# Mutating a nanobody against a KTSC domain protein

A tyrosine, with a ring that can lie against nonpolar groups and a hydroxyl that can form hydrogen bonds, sits on a strand of a KTSC domain-containing protein from Pedobacter. This protein is our target, and the binder is a nanobody (VHH).

Target sequence: MPSTAIAKIAYDKENEILMIEFQSGKIYYYMDVPEGVYLTLKTTRSKGGYFNKYIKGNYEFEELNLQ

Starting nanobody: QVQLVESGGGLVQPGGSLRLSCAASGFTFDNYGMNWVRQPPGKGLEWVSGIAPVRNARTYADSVEGRFTIIRDNDKKMVYLQMTSLKTEDTAVYYCAKDKRRGGLSPGDISDLDSEGQGTQVTVSS

Here is the predicted structure of the unmutated complex.
């Protein structure tokens, strides 16, 4: 399975933070993501494809450290 | 041994304000998303708001956005819900809820939440 299989998405409008949980259980927080990008990701049929093309490598991010 | 203790509920007139508090213990608070859920009279649980462990990213149900603010204090292990412009439809028992998974996302998915407290009653009535 591609590592970009997305399980859940959340978005903070005020701070423009896109939160993505992948099927692997890893959670990433992408910074300064316009709401339009979030809305497109939310509704697209190929979320992994959209993420790889338009989000991955295009925004600063933080990975949540798991314990 | 997770404990969530809600307080601050009460009777308030429409248009009023109220701040709910949640004291948390029994887990590594800083690592978990925290949420408020509510149960209106005769209805099921409804997710209200969540705050992430990373950057305190905040999410809200459409029905409360612009009126409610979720706040967390990691030093005190507290979560708050500042409610303003209260409406009669906000009447409910409010529960504090921890995300089941470390660092989890809970944007309206109550199945991913642990709600362990007794709740606090908010009644909005003229």
């Amino acid at each position: 399975m591609p590592s970009t299989a997305i399980a859940k998405i959340a978005y903070d409008k005020e701070n423009e933070i896109l939160m993505i949980e992948f099927q692997s259980g890893k959670i990433y927080y992408y910074m300064d993501v316009p709401e339009g990008v979030y809305l497109t990701l939310k509704t697209t049929r190929s979320k992994g494809g959209y993420f790889n093309k338009y989000i991955k490598g295009n925004y600063e991010f933080e990975e949540l450290n798991l314990q | 041994q997770v404990q969530l203790v809600e307080s601050g509920g009460g009777l308030v007139q429409p248009g009023g304000s109220l701040r709910l508090s949640c004291a948390a213990s029994g887990f590594t608070f800083d690592n978990y998303g925290m949420n408020w859920v509510r149960q209106p009279p005769g209805k099921g649980l409804e997710w209200v708001s969540g705050i992430a462990p990373v950057r305190n990213a905040r999410t809200y149900a459409d029905s409360v956005e612009g009126r409610f603010t979720i706040i967390r204090d990691n030093d005190k292990k507290m979560v708050y819900l500042q409610m303003t412009s209260l409406k009669t439809e906000d009447t409910a028992v409010y529960y504090c809820a921890k995300d089941k998974r470390r660092g989890g996302l809970s944007p309206g998915d109550i199945s991913d939440l642990d709600s362990e407290g007794q709740g606090t009653q908010v009644t909005v009535s003229s």

All structures and outcomes here are computational predictions, and none comes from an assay. Residues are numbered sequentially along each chain, not by an antibody scheme. Every mutation is in the binder and is made on the running best. Initially that is the starting nanobody, which cannot be placed reliably on the target.

## 1. Arginine 101 to glutamine

For the arginine 101 to glutamine variant, binding to the target probably persists unchanged. The mutation removes a positive charge from CDR3, the third binding loop. Neither version has a dependable placement, so there are no contacts to compare, and the starting nanobody stays.

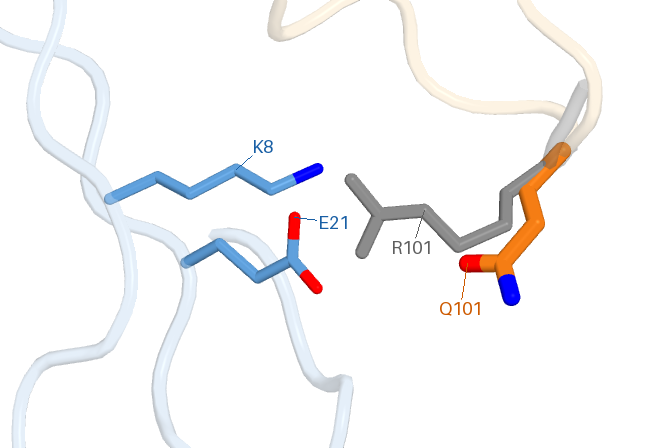
Arginine 101 to glutamine, with the old side chain gray, the new one orange, and target Lys8 and Glu21 blue. In every panel, a dashed line is a polar contact in that particular model; a bond that most other predictions lack is treated as absent in the text.

## 2. Positions 54, 102 and 105

With valine 54 to glutamate, arginine 102 to valine and leucine 105 to tyrosine, binding is likely worse than that of the running best. CDR2 gains a negative charge, while CDR3 loses a positive one and gains a ring. Placement remains uncertain, so contacts cannot explain the decline. The mutations are dropped.

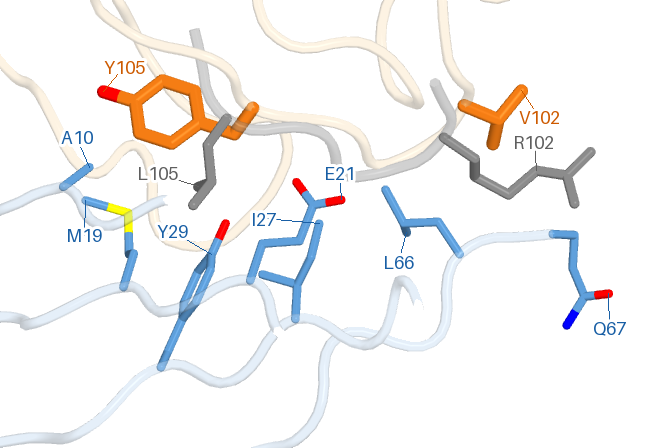
Leucine 105 to tyrosine and arginine 102 to valine, with target Met19, Tyr29 and Leu66.

## 3. Positions 101, 102 and 105

The predicted effect of arginine 101 to leucine, arginine 102 to tyrosine and leucine 105 to isoleucine on binding is neutral. A less charged, more hydrophobic CDR3 still finds no definite seat on the target, and nothing is carried forward.

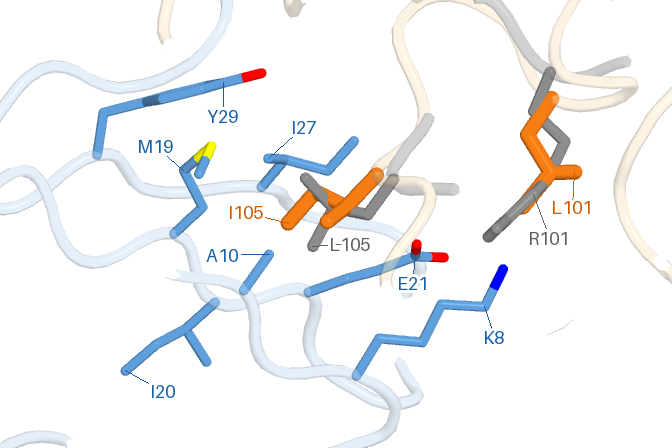
Leucine 105 to isoleucine and arginine 101 to leucine, with target Met19, Glu21 and Ile27.

## 4. Proline 107 to glycine

The binder with proline 107 to glycine is predicted to be a far stronger hit than the running best. It now has a well-defined placement, although Gly107 itself only grazes target Ala10.

Proline restricts the backbone, whereas glycine allows many conformations. The gain therefore probably comes from letting CDR3 take a shape that brings other residues to the target. This design becomes the running best.

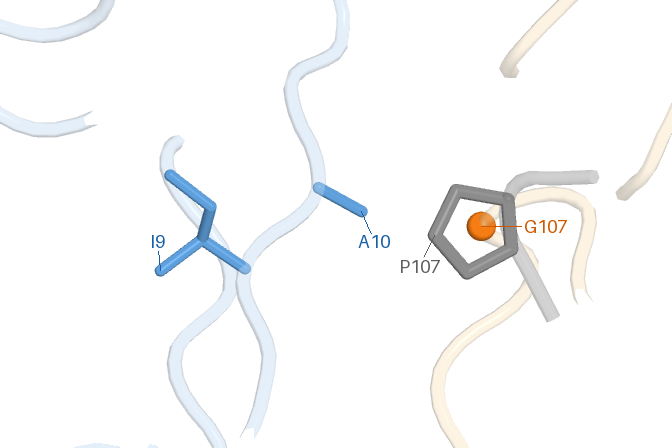
Proline 107 to glycine, with target Ile9 and Ala10.

## 5. Positions 54, 55 and 59

For the variant with valine 54 to methionine, arginine 55 to isoleucine and threonine 59 to phenylalanine, binding probably deteriorates sharply. In the running best, Val54 lies against target Tyr29, Glu62 and Leu64. Binder Arg55 rests on target Met31 and forms a salt bridge with Glu62, while binder Thr59 makes only light contact.

With the three hydrophobic replacements, the reliable placement is lost. Crowding is a possible cause, but no single mutation can be blamed, and all are dropped.

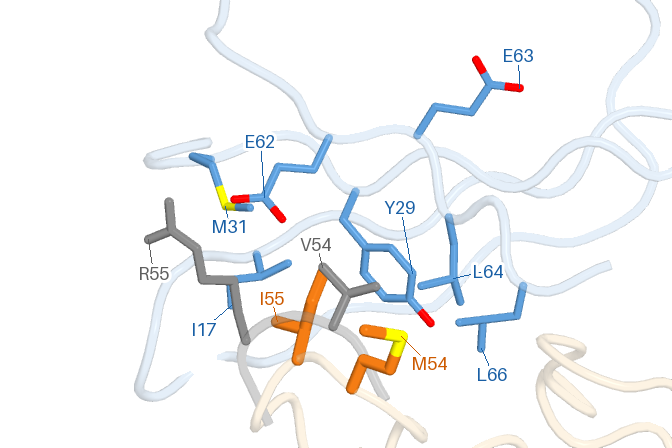
Arginine 55 to isoleucine and valine 54 to methionine, with target Tyr29, Met31, Glu62 and Leu64.

## 6. Arginine 55 to asparagine

With arginine 55 to asparagine, binding is likely better than that of the running best. The shorter side chain gives up target Met31 and the Glu62 salt bridge and settles against Tyr29.

The nanobody shifts as well. Its Asn31 meets target Leu66, its Arg102 hydrogen-bonds to the backbone of target Gln67, and its Leu105 reaches target Tyr29, while its Val54 and Ala57 lose contacts. The new arrangement apparently more than repays the lost salt bridge, and Asn55 is carried forward.

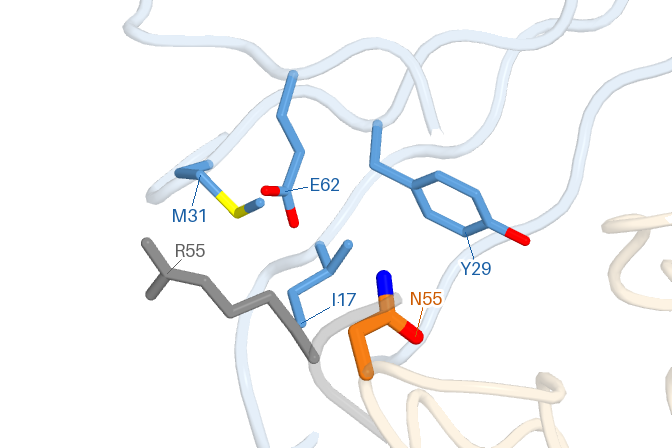
Arginine 55 to asparagine, with target Tyr29, Met31 and Glu62.

## 7. Positions 55, 102 and 112

The predicted effect of asparagine 55 to arginine, arginine 102 to tyrosine and aspartate 112 to glutamine on binding is strongly detrimental. Arg55 recovers target Met31 and Glu62. Tyr102 still touches target Leu66 but lacks arginine's hydrogen bonds to the backbone of Leu66 and Gln67.

Neutral Gln112 loses the salt bridge to target Lys8, and binder Asp109 loses its own too. These polar losses plausibly contribute, though their effects cannot be separated. Design 6 stays.

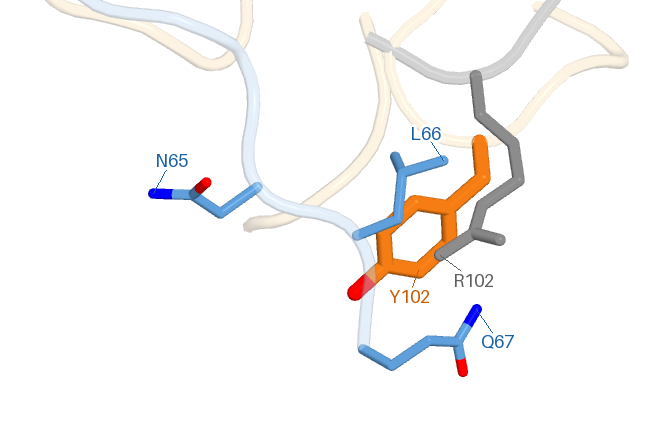
Arginine 102 to tyrosine, with target Asn65, Leu66 and Gln67.

## 8. Aspartate 109 to glutamine

The binder with aspartate 109 to glutamine is predicted to be a far weaker hit than the running best. Asp109, in CDR3, forms a salt bridge with target Lys8. With a longer, uncharged amide there, the nanobody has no settled position, suggesting that this charge pair helps anchor the loop. Aspartate stays.

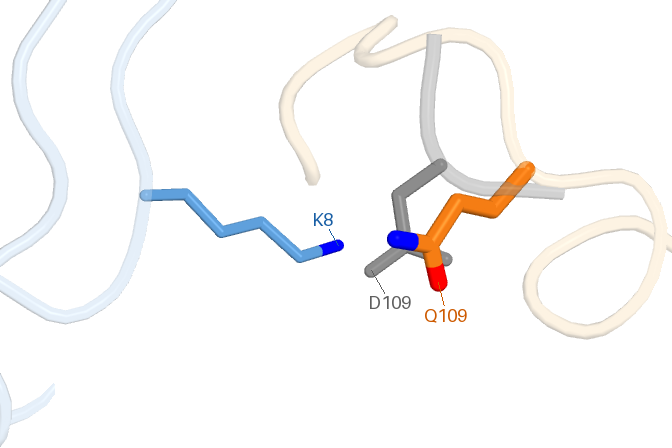
Aspartate 109 to glutamine, with target Lys8.

## 9. Positions 52, 55 and 56

For the variant with alanine 52 to serine, asparagine 55 to arginine and asparagine 56 to aspartate, binding probably improves greatly. Ser52 keeps alanine's contact with target Tyr29 and adds a hydrogen bond to it. Arg55 regains target Met31 and the Glu62 salt bridge, while Asp56, like the asparagine before it, only brushes target Asp12.

Elsewhere, binder Val54 returns to target Tyr29, binder Arg101 meets target Ile27, and binder Asn31 moves from target Leu66 to Leu64. Serine's small polar side chain is an appealing explanation, but the credit belongs to the three CDR2 mutations together. All enter the running best.

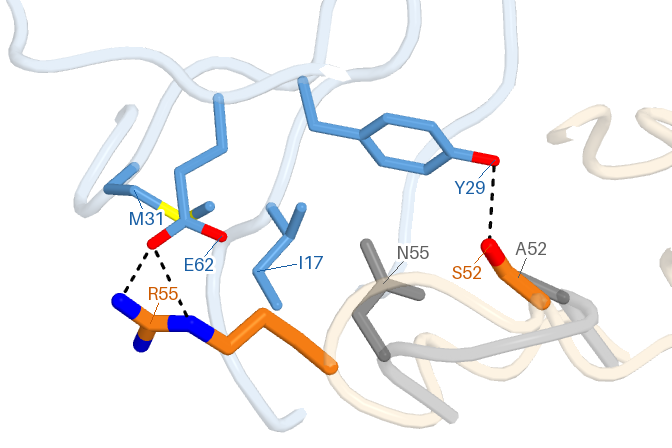
Asparagine 55 to arginine and alanine 52 to serine, with target Tyr29, Met31 and Glu62.

## 10. Positions 56, 103 and 104

With aspartate 56 to asparagine, glycine 103 to leucine and glycine 104 to serine, binding is likely much worse than that of the running best. The backbone of Gly103 hydrogen-bonds to target Tyr29. Leu103 loses that bond and only skims the surface, positions 56 and 104 remain marginal, and the nanobody shifts. Side chains may disturb a loop shape that depends on glycine. The set is dropped.

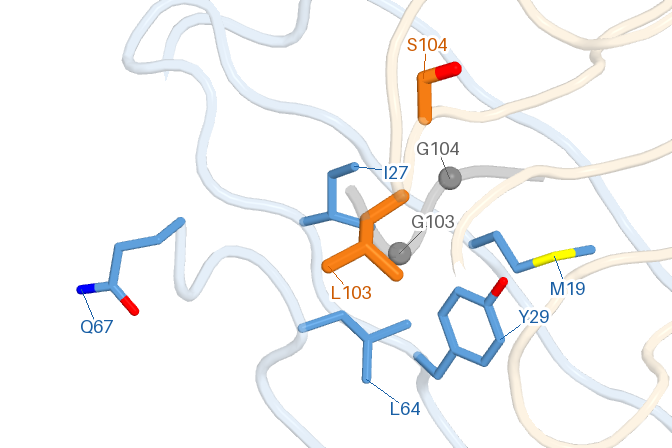
Glycine 103 to leucine and glycine 104 to serine, with target Ile27, Tyr29 and Leu64.

## 11. Positions 53, 105 and 112

The predicted effect of proline 53 to leucine, leucine 105 to methionine and aspartate 112 to glutamate on binding is very unfavorable. Leu53 still meets target Leu64, and Glu112 still pairs with target Lys8.

Met105 spreads over more of the target than leucine does, but loses both the packing and the backbone hydrogen bond with target Tyr29. Binder Ser52 also loses its bond to that tyrosine. Broader contact seems a poor substitute for these specific interactions, and none of the mutations is kept.

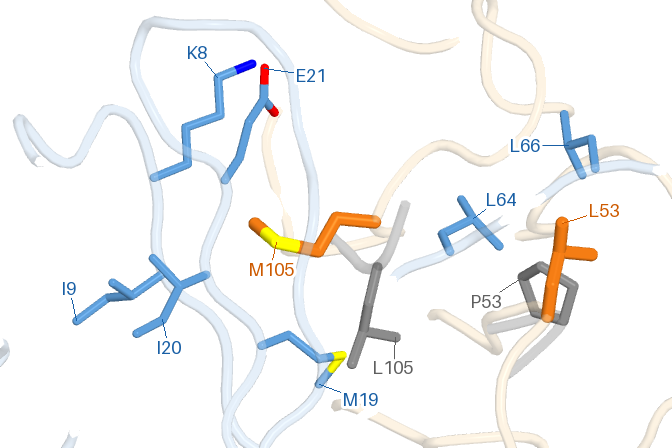
Leucine 105 to methionine and proline 53 to leucine, with target Lys8, Met19, Glu21 and Leu64.

## 12. Serine 111 to isoleucine

The binder with serine 111 to isoleucine is expected to be a much weaker hit than the running best. Ser111 only grazes target Lys8, and Ile111 makes no consistent contact, so contacts do not explain so large a loss. A bulky, branched side chain may alter the shape of CDR3. Serine stays.

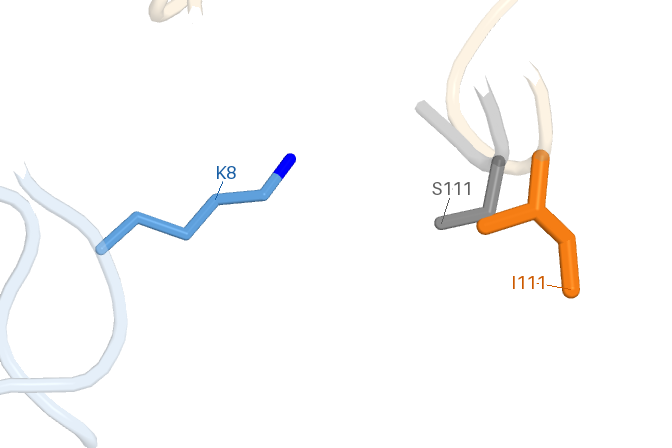
Serine 111 to isoleucine, with target Lys8.

## 13. Aspartate 112 to proline

For the aspartate 112 to proline variant, binding probably deteriorates severely. Asp112 lies against target Lys8 and forms a salt bridge with it, whereas proline hardly reaches it. Binder Asn31 and Pro53 also leave target Leu64, and binder Arg101 leaves target Ile27. Both the missing charge and the constrained backbone could matter. Aspartate stays.

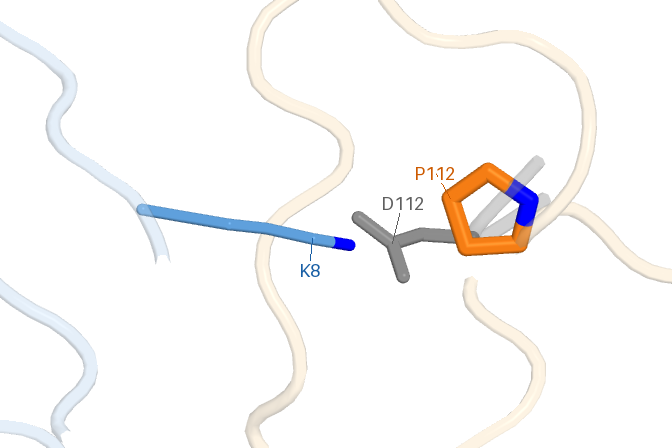
Aspartate 112 to proline, with target Lys8.

## 14. Leucine 105 to valine

With leucine 105 to valine, binding is likely far worse than that of the running best. Valine keeps target Ala10 and Met19 and adds Glu21 and Ile27, but loses the packing and backbone hydrogen bond with Tyr29. Binder Asn31 and Pro53 again leave target Leu64.

Valine is shorter and branches closer to the backbone, so shape appears to matter here beyond hydrophobicity. Leucine stays.

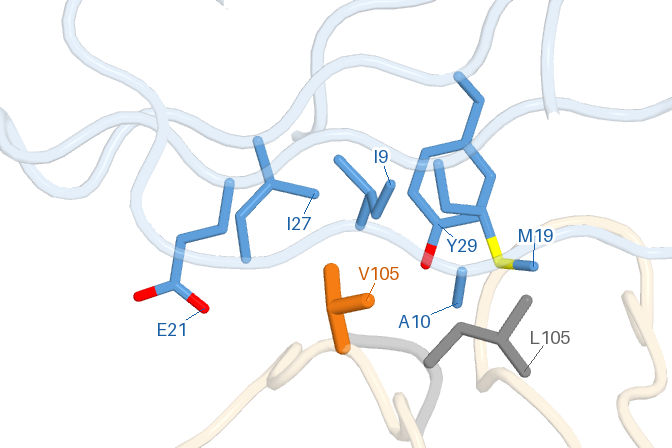
Leucine 105 to valine, with target Ala10, Met19, Ile27 and Tyr29.

## 15. Aspartate 109 to glutamate

The predicted effect of aspartate 109 to glutamate on binding is strongly detrimental. Glutamate keeps the charge, yet loses the salt bridge to target Lys8 and finds no stable partner. Several contacts with target Leu64 and Ile27 go too. One extra methylene group seems enough to misplace the carboxylate, and the mutation is dropped.

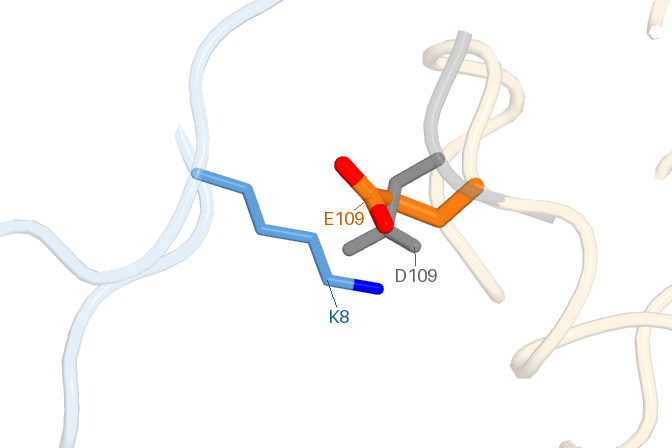
Aspartate 109 to glutamate, with target Lys8.

## 16. Positions 53, 55 and 104

The binder with proline 53 to tyrosine, arginine 55 to tyrosine and glycine 104 to tryptophan is predicted to be a far weaker hit than the running best. Beforehand, Pro53 rests on target Leu64, Arg55 engages target Met31 and Glu62, and Gly104 skims target Met19, Ile27 and Tyr29. With three large rings, the nanobody can no longer be placed reliably, perhaps for lack of room. The set is dropped.

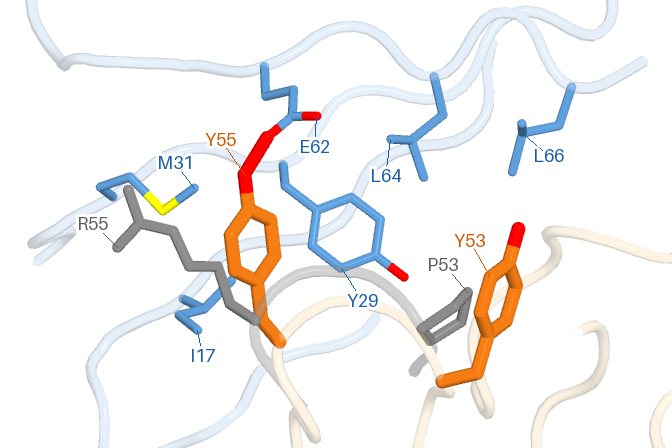
Arginine 55 to tyrosine and proline 53 to tyrosine, with target Met31, Glu62 and Leu64.

## What this target wants from a binder

The overall best is design 9, predicted to bind far better than the start, with a confidently modelled interface. It carries alanine 52 to serine, asparagine 56 to aspartate and proline 107 to glycine, with position 55 back at its original arginine.

Final nanobody: QVQLVESGGGLVQPGGSLRLSCAASGFTFDNYGMNWVRQPPGKGLEWVSGISPVRDARTYADSVEGRFTIIRDNDKKMVYLQMTSLKTEDTAVYYCAKDKRRGGLSGGDISDLDSEGQGTQVTVSS

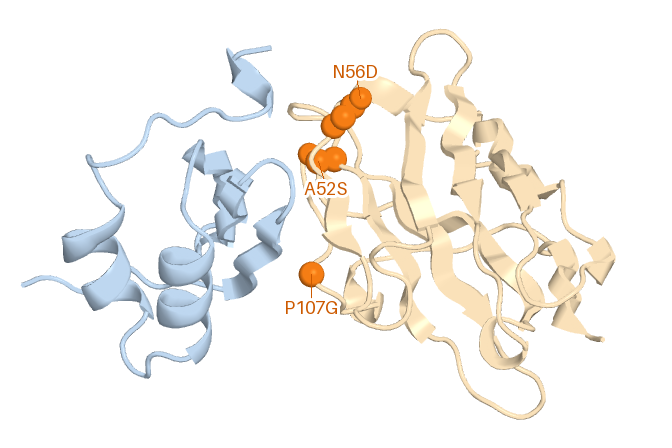
The final complex, with the target pale blue, the binder pale orange and the side chains that differ from the start as orange spheres.

The predictions favor surrounding target Tyr29. The binder does this with a small hydroxyl side chain at 52, valine at 54, and backbone hydrogen bonds from Gly103 and Leu105. That leucine also covers target Ala10 and Met19, while binder Asn31, Pro53 and Val54 cover target Leu64.

They also favor well-placed charges: aspartates at binder 109 and 112 for target Lys8, accompanied in the best design by binder Arg101 for target Glu21 and binder Arg55 for target Glu62. The last pair appears negotiable, since asparagine does better at 55 in the one isolated comparison.

Finally, the predictions favor glycine at 107 and otherwise preserving CDR3. They argue against valine at 105, glutamine or glutamate at 109, isoleucine at 111 and proline at 112. Added bulk at 53, 54, 103 and 104 also looks best avoided, although that evidence comes only from combined mutations.